Target, a DUF2249 domain-containing protein from a Gammaproteobacteria bacterium: MSEVIIDVSDLEPPEPLEHILDNLADLPAQHWLRVHHRRDPVPLYRMLQQMGYRWNTDRVDANRFEILIWPADDPDPRTRKPGADAHP

Starting nanobody, numbered sequentially along the chain: QVQLVESGGGLVQAGGSLRLSCAASGLEFDPLLIGWFRQAPGKEREFVAAIFLRVFELYADSVKGRFTISRDNSKNTQYLQMNSLKPEDTAVYYCAARDVSRTKNGKLKYYWGQGTQVTVSS

The predicted pose of the binder on its target:
């Protein structure tokens, strides 16, 4: 299980969403995506749900968010520690 | 070939409304994004509004609550309803569609229309 990491913190709309969706389309099997973002990308979450992904968003500070995204049929990449939360 | 044809631009007084249309032809795929950008004289092109994945609307902060994007999927046509127009909305408005990036094709990321002028007078 391996992680793909992208940082879209310096990009302006619509580029953060484009980069995220591009990386999800090319995501290899047994991989998950971690996104560094300066905002909570609320519009993304409905897209993820429709596309069959789960996610977890952590606010690291006022202008730093980390969004973990994985295929809904894959194990939660955080499950080496029980109780990790996921969104549908 | 992909073609995007805008219509509906024009001159309107501040507070007024306009509806832009973009007819797309030659698209052999659903675009990742289809929507609108604008460019005012002496400024960089900026994002206005788009539909992602055929159904998900995204708006620039400067137009939220005033502009509404919609699409008639059966006609490959999208619309931008612009209400409460302000002089700062004056720009050439471009319809744009973005293909899903493919490693094999080397194609341009975006297809662009020729633009339609929107002028909002005080």

All structures and binding outcomes here are computed predictions, and none comes from an assay.

## Step 1

With Leu32 to Phe and Phe56 to Leu in the binder, is the complex more or less stable?

Prediction: Much less stable, so the starting design remains the baseline. In CDR1, Leu32 rests against target Glu18 and Leu21, while Phe56 in CDR2 covers target Arg46, Met47 and Gln50. The variant cannot be placed reliably. Crowding at 32 or lost aromatic surface at 56 could be responsible.

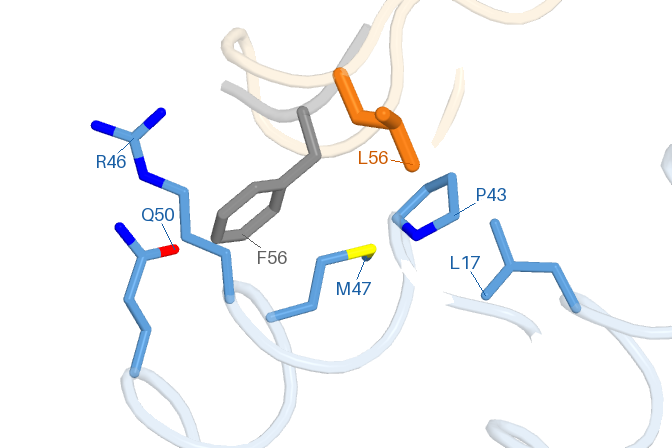
Phe56 to Leu near target Arg46, Met47 and Gln50, with the old side chain gray, the new one orange and target residues blue. Throughout, dashed lines are the polar contacts of just the one model drawn; the description keeps to bonds found in a majority of the models.

## Step 2

Is the variant with Val55 to Leu, Phe56 to Tyr and Ser101 to His better, worse or a tie?

Prediction: Far worse, and it is dropped. Val55 only grazes target Gln50, as Ser101 does target Asp22. Tyrosine keeps the ring at 56, yet no dependable binding arrangement emerges. Its hydroxyl may fit poorly, though either of the other enlarged side chains could also interfere.

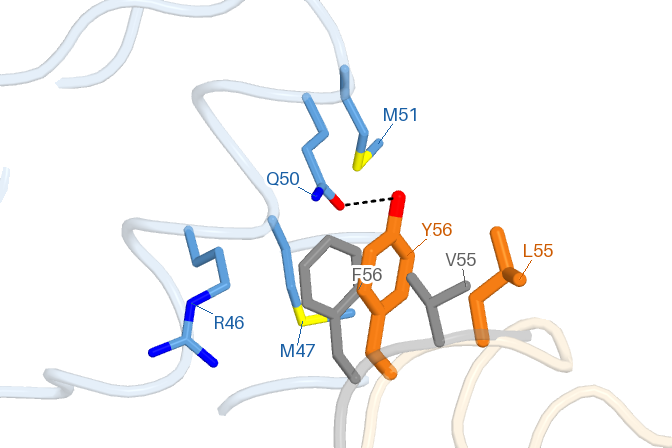
Phe56 to Tyr and Val55 to Leu beside target Arg46, Met47, Gln50 and Met51.

## Step 3

How do Glu57 to Pro and Lys104 to Leu affect binding strength?

Prediction: It increases, and both substitutions enter the baseline. Neither original residue holds a steady contact. Pro57 now brushes target Arg46, while Leu104 in CDR3 stays unengaged. Proline might stiffen CDR2 next to Phe56, but the contacts do little to explain the gain.

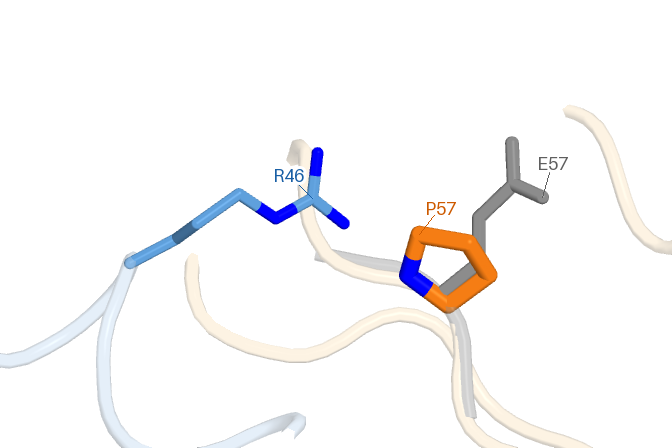
Glu57 to Pro beside target Arg46.

## Step 4

Before ordering a variant with Arg54 to Gly, Leu58 to Asp and Arg102 to Pro, should I expect better or worse binding?

Prediction: Far worse, so the baseline stands. Leu58 lies against target Pro14, Leu17 and Pro43, whereas Asp58 only skims Leu17. Pro102 meets target Ala25 in place of arginine's faint touch on Asp26. Binder Phe52 loses target Glu18 and Leu21, and binder Asp61 loses its salt bridge to target Arg39. Position 54 makes no steady contact either way, though glycine could loosen CDR2.

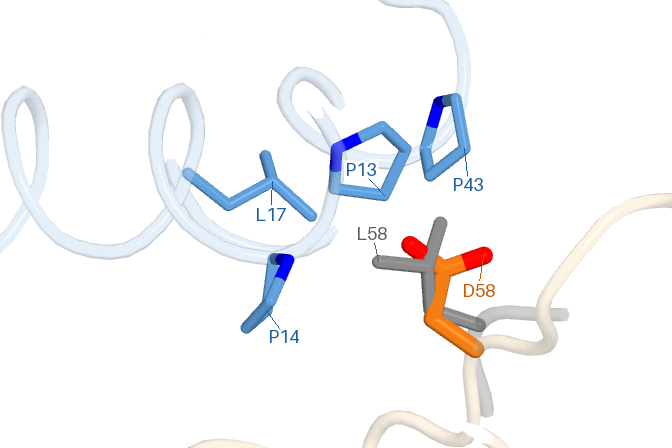
Leu58 to Asp among target Pro13, Pro14, Leu17 and Pro43.

## Step 5

Honestly, are Phe56 to Glu and Tyr110 to His bad news for binding?

Prediction: Yes, binding suffers badly, and neither is kept. Tyr110 in CDR3 leans on target Glu18 and hydrogen bonds to it, which shorter histidine may not manage. Glutamate at 56 puts a charge where a ring covered target Met47. The variant has no trustworthy modelled position, despite the chance of pairing with target Arg46.

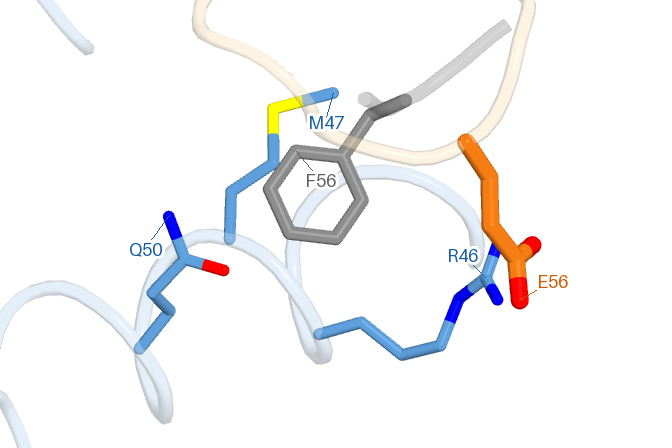
Phe56 to Glu, overlaid on the earlier design's pose, with target Arg46, Met47 and Gln50.

## Step 6

Where does the variant with Phe52 to Met and Arg98 to Val land relative to the baseline?

Prediction: Far below it. Phe52 in CDR2 spans target Pro14, Leu17, Glu18, Leu21 and Met47, and Arg98 in CDR3 forms salt bridges with target Glu18 and Asp22. No convincing complex forms. Flexible methionine may fill the ring's space poorly, and valine cannot pair with acids.

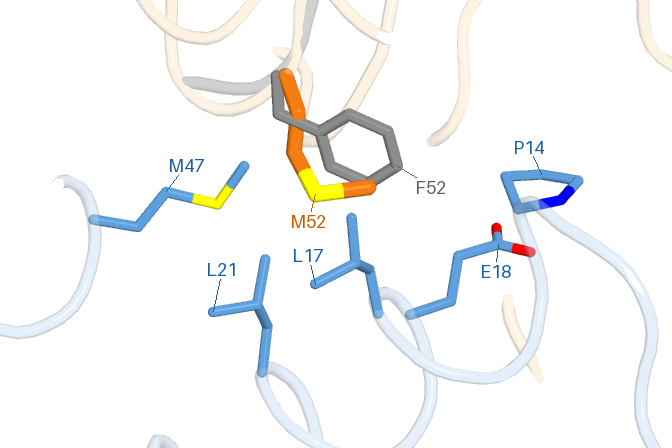
Phe52 to Met, overlaid on the earlier design's pose, with target Pro14, Leu17, Glu18, Leu21 and Met47.

## Step 7

Would Glu28 to Pro and Arg102 to Pro make the complex more or less stable?

Prediction: About equally stable, and the baseline is unchanged. Position 28 stays out of the interface. Pro102 settles against target Asp26, which arginine only brushes, while binder Leu32 loses target Glu18. These small shifts may cancel.

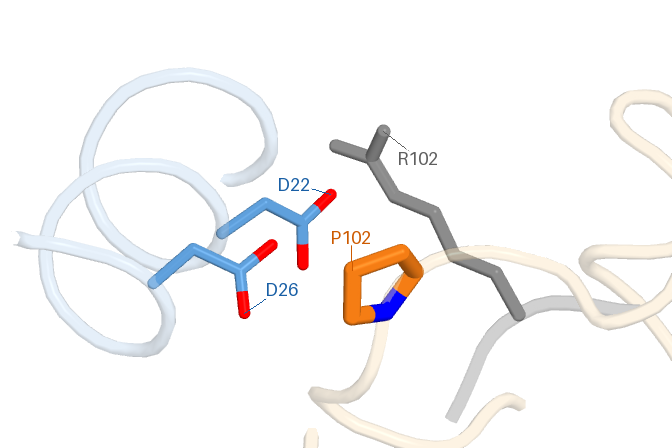
Arg102 to Pro near target Asp22 and Asp26.

## Step 8

Do Arg98 to Gly and Arg102 to Gln rate as better, worse or a tie?

Prediction: Far worse, and both are discarded. Glycine removes the side chain that pairs with target Glu18 and Asp22, and the binder's placement becomes uncertain. Since Arg102 is peripheral and was replaced at no net cost in step 7, losing Arg98 is the likelier cause.

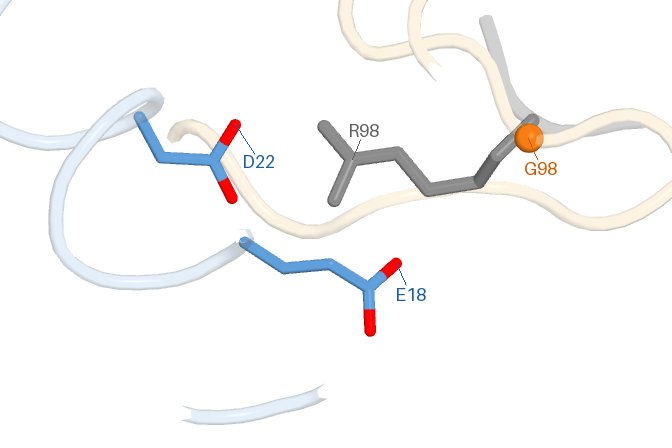
Arg98 to Gly, overlaid on the earlier design's pose, with target Glu18 and Asp22.

## Step 9

What do Ser101 to Leu, Thr103 to Ser and Gly106 to Glu do to binding strength?

Prediction: It increases, and all three join the baseline. None of these CDR3 positions had a steady contact in the previous baseline. Now Leu101 lies against target Asp22 and Ser103 grazes target Asp26, while Glu106 stays clear. Binder Leu104 gains target Asp22 and Asn23, and Arg98 nestles against target Glu18. The loop appears to seat more fully along the target helix, though no single substitution can be credited.

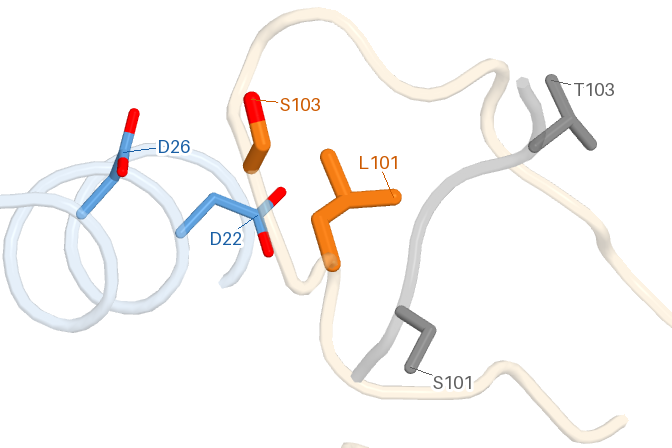
Ser101 to Leu and Thr103 to Ser near target Asp22 and Asp26.

## Step 10

If I order Val55 to Arg together with Leu58 to Asp, should I expect better or worse binding?

Prediction: Worse, so the baseline holds. Arg55 turns a glancing contact with target Gln50 into close packing and a hydrogen bond. Asp58 keeps target Leu17 but gives up Pro14 and Pro43. Binder Leu33 and Phe52 lose target Glu18, and Phe52 also loses Leu21. The new bond apparently does not offset these losses.

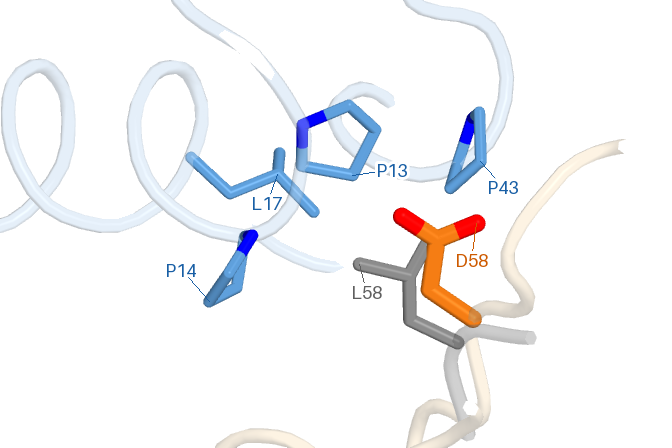
Leu58 to Asp with target Pro13, Pro14, Leu17 and Pro43.

## Step 11

Frankly, do Leu58 to Phe and Arg102 to Tyr spell trouble for binding?

Prediction: Yes, binding drops, and neither is adopted. Phe58 keeps leucine's partners and adds target Pro13, while Tyr102 loses the light touch on target Asp26. Binder Leu101 gains target Ala25, but Phe52 loses Glu18, and Leu104 loses Asn23 and its backbone hydrogen bond to Asp26. Disturbing CDR3 may cost more than the bigger ring offers.

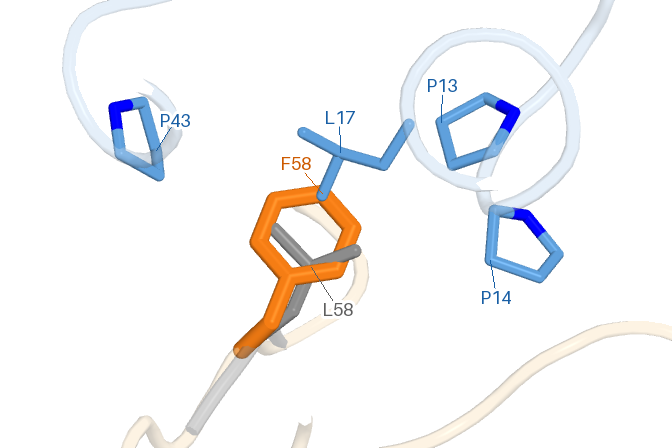
Leu58 to Phe among target Pro13, Pro14, Leu17 and Pro43.

## Step 12

Where do Phe29 to Ser and Arg102 to Pro put the binder relative to the baseline?

Prediction: Below it. Neither Phe29 nor Ser29 contacts the target steadily, and Pro102 no longer reaches target Asp26. Binder Leu32 loses target Glu18, while Leu101 and Leu104 lose target Asp22. The effect looks indirect: Phe29 may support CDR1, or proline may suit the revised CDR3 less well than the earlier loop.

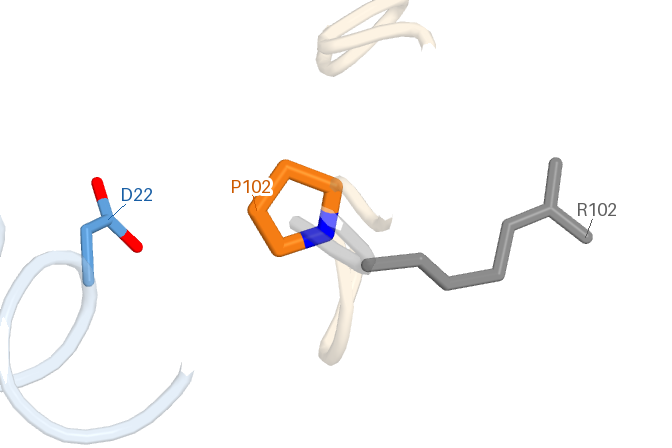
Arg102 to Pro near target Asp22.

## Step 13

Is the complex more or less stable with Arg98 to Asn and Tyr110 to Ser?

Prediction: Much less stable, leaving the baseline in place. Both original residues grip target Glu18, and Arg98 also pairs with Asp22. No reliable arrangement is found for the variant, plausibly because these short, neutral side chains lack the reach and charge to hold the acids.

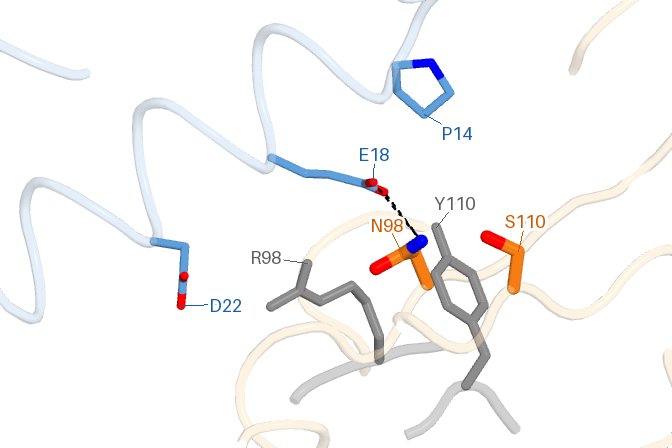
Arg98 to Asn and Tyr110 to Ser near target Pro14, Glu18 and Asp22.

## Step 14

Better, worse or a tie: how do Leu33 to Asn, Leu104 to Asn and Tyr110 to Trp compare?

Prediction: Far worse, and the set is rejected. Trp110 preserves the packing and hydrogen bond with target Glu18. However, Asn33 gives up target Pro14 and Glu18, and Asn104 gives up target Asp22, Asn23 and Asp26. Binder Leu32 also loses target Glu18 and Leu21, and Leu58 loses Leu17. The polar replacements for leucine look the likelier culprits.

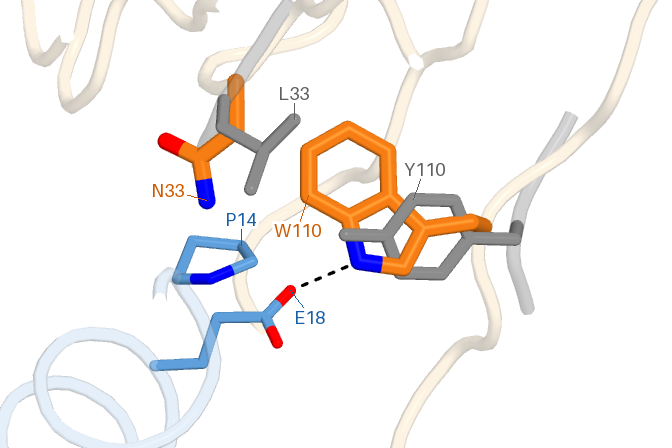
Tyr110 to Trp and Leu33 to Asn beside target Pro14 and Glu18.

## Step 15

What is the impact of Arg98 to Leu, Ser103 to Arg and Tyr110 to His on binding strength?

Prediction: It falls steeply, and the baseline stays. Leucine cannot form Arg98's salt bridges, and histidine may miss Tyr110's bond to target Glu18. Position 103 only grazes target Asp26, and a positive charge there does not rescue the variant, whose placement is unresolved.

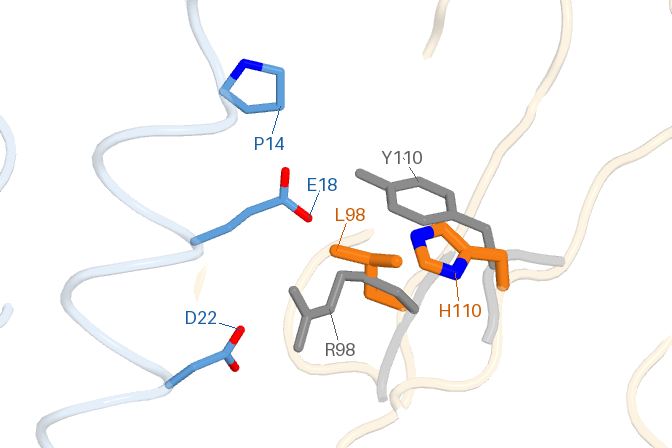
Arg98 to Leu and Tyr110 to His, overlaid on the earlier design's pose, with target Pro14, Glu18 and Asp22.

## Step 16

For a variant to order, would Leu58 to Asp with Asp99 to Pro bind better or worse than the baseline?

Prediction: Better, and both are carried forward. Asp58 keeps only target Pro43, binder Phe52 loses target Glu18 and Leu21, and position 99 makes no steady contact before or after. The contacts therefore do not explain the gain. Asp58 also appeared in the setbacks of steps 4 and 10, so Pro99 may be the helpful change, perhaps by stiffening CDR3 or removing a negative charge beside Arg98.

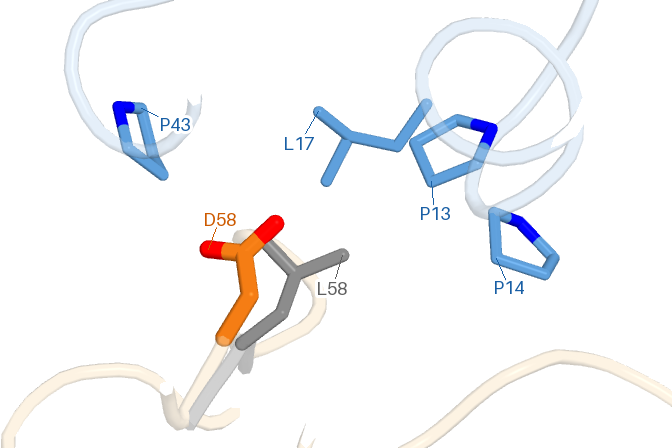
Leu58 to Asp near target Pro13, Pro14, Leu17 and Pro43.

## Step 17

Plainly put, are Asp58 to Tyr, Arg98 to Asn and Leu101 to Arg bad news for binding?

Prediction: Yes, binding weakens, and none is retained. Tyr58 adds target Pro13, Pro14 and Leu17, and binder Phe52 regains Glu18 and Leu21. But Asn98 offers only a hydrogen bond to target Glu18 in place of salt bridges, and Arg101 merely skims Asp22 and Asp26. Binder Leu104 loses Asp22, Asn23 and its backbone bond to Asp26. The CDR3 losses seem to dominate.

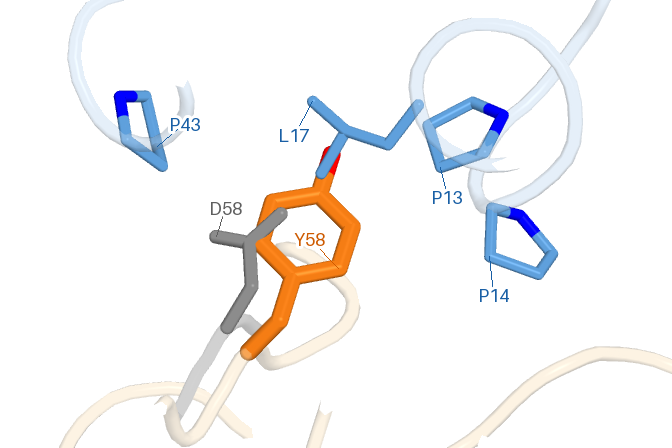
Asp58 to Tyr among target Pro13, Pro14, Leu17 and Pro43.

## Step 18

Where does the variant with Leu32 to Ile, Asp58 to Leu and Leu104 to Ser stand against the baseline?

Prediction: Below it. Leu58 recovers target Pro14 and Leu17, Phe52 regains Glu18 and Leu21, and Leu101 shifts from target Asp22 to Leu21. Yet Ile32 loses target Glu18 and Leu21, and Ser104 lets go of Asp22, Asn23 and Asp26. Leucine's shape at 32, its bulk at 104, or both may matter more than the recovered packing.

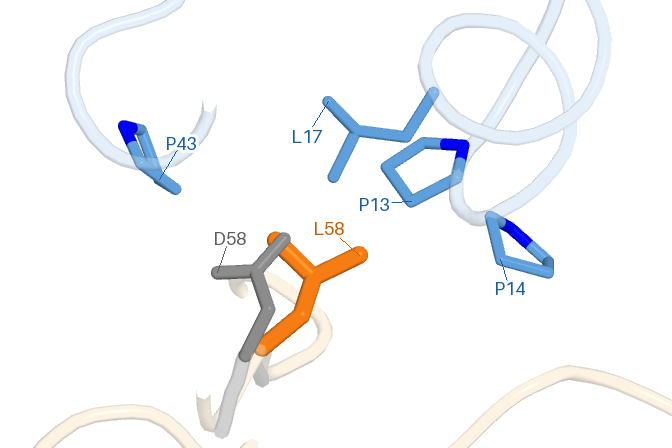
Asp58 to Leu among target Pro13, Pro14, Leu17 and Pro43.

## Step 19

Would Leu53 to Phe, Phe56 to Asp and Leu104 to Ile leave the complex more or less stable?

Prediction: Much less stable, so they are set aside. Leu53 fits against target Leu21, Met47 and Met51, where a ring may be too bulky. Aspartate removes Phe56's cover over target Met47, and isoleucine may alter how position 104 meets Asp26. With no credible model of this complex, the causes cannot be separated.

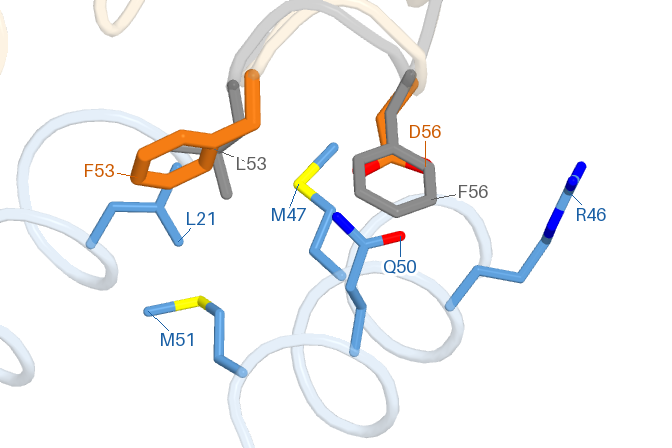
Phe56 to Asp and Leu53 to Phe, overlaid on the earlier design's pose, with target Leu21, Arg46, Met47, Gln50 and Met51.

## The final design

The best design comes from step 16. It has a confidently modelled interface and is predicted to bind far better than the start. It carries Glu57 to Pro, Leu58 to Asp, Asp99 to Pro, Ser101 to Leu, Thr103 to Ser, Lys104 to Leu and Gly106 to Glu.

Final sequence: QVQLVESGGGLVQAGGSLRLSCAASGLEFDPLLIGWFRQAPGKEREFVAAIFLRVFPDYADSVKGRFTISRDNSKNTQYLQMNSLKPEDTAVYYCAARPVLRSLNEKLKYYWGQGTQVTVSS

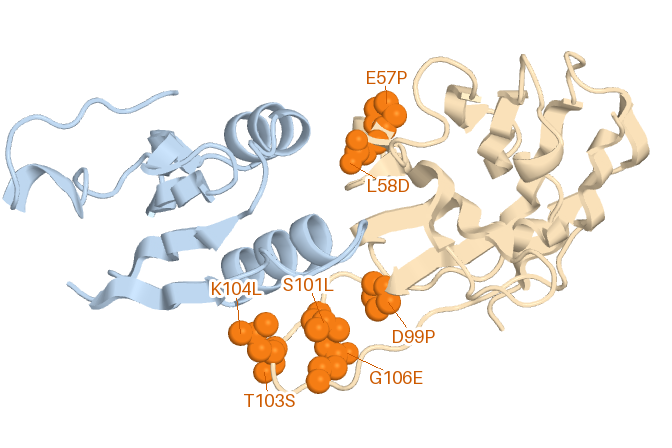
The whole final complex, with the target pale blue, the binder pale orange and side chains that differ from the start as orange spheres.

## What this target wants

The predictions favor nonpolar cover for the target's hydrophobic surface. Binder Phe52, Leu53 and Phe56 gather around target Met47, Leu32 lies against target Leu21, and Leu33 joins framework Phe37 and Phe47 at target Pro14.

For the target's acidic helix, they favor a long cation at binder position 98, pairing with Glu18 and Asp22, and an aromatic hydrogen bond donor at 110 facing Glu18. Leucines at 101 and 104 extend the interface along that helix, with a backbone bond from 104 to target Asp26. Framework Asp61 adds a salt bridge to target Arg39.

Prolines at binder positions 57 and 99 accompany predicted gains, while the preference at 58 is unsettled and added contacts there do not guarantee improvement. The predictions argue against replacing Phe56 or Arg98 and against small polar residues at 33 or 104. Every step changes several residues, so each of these preferences remains an inference.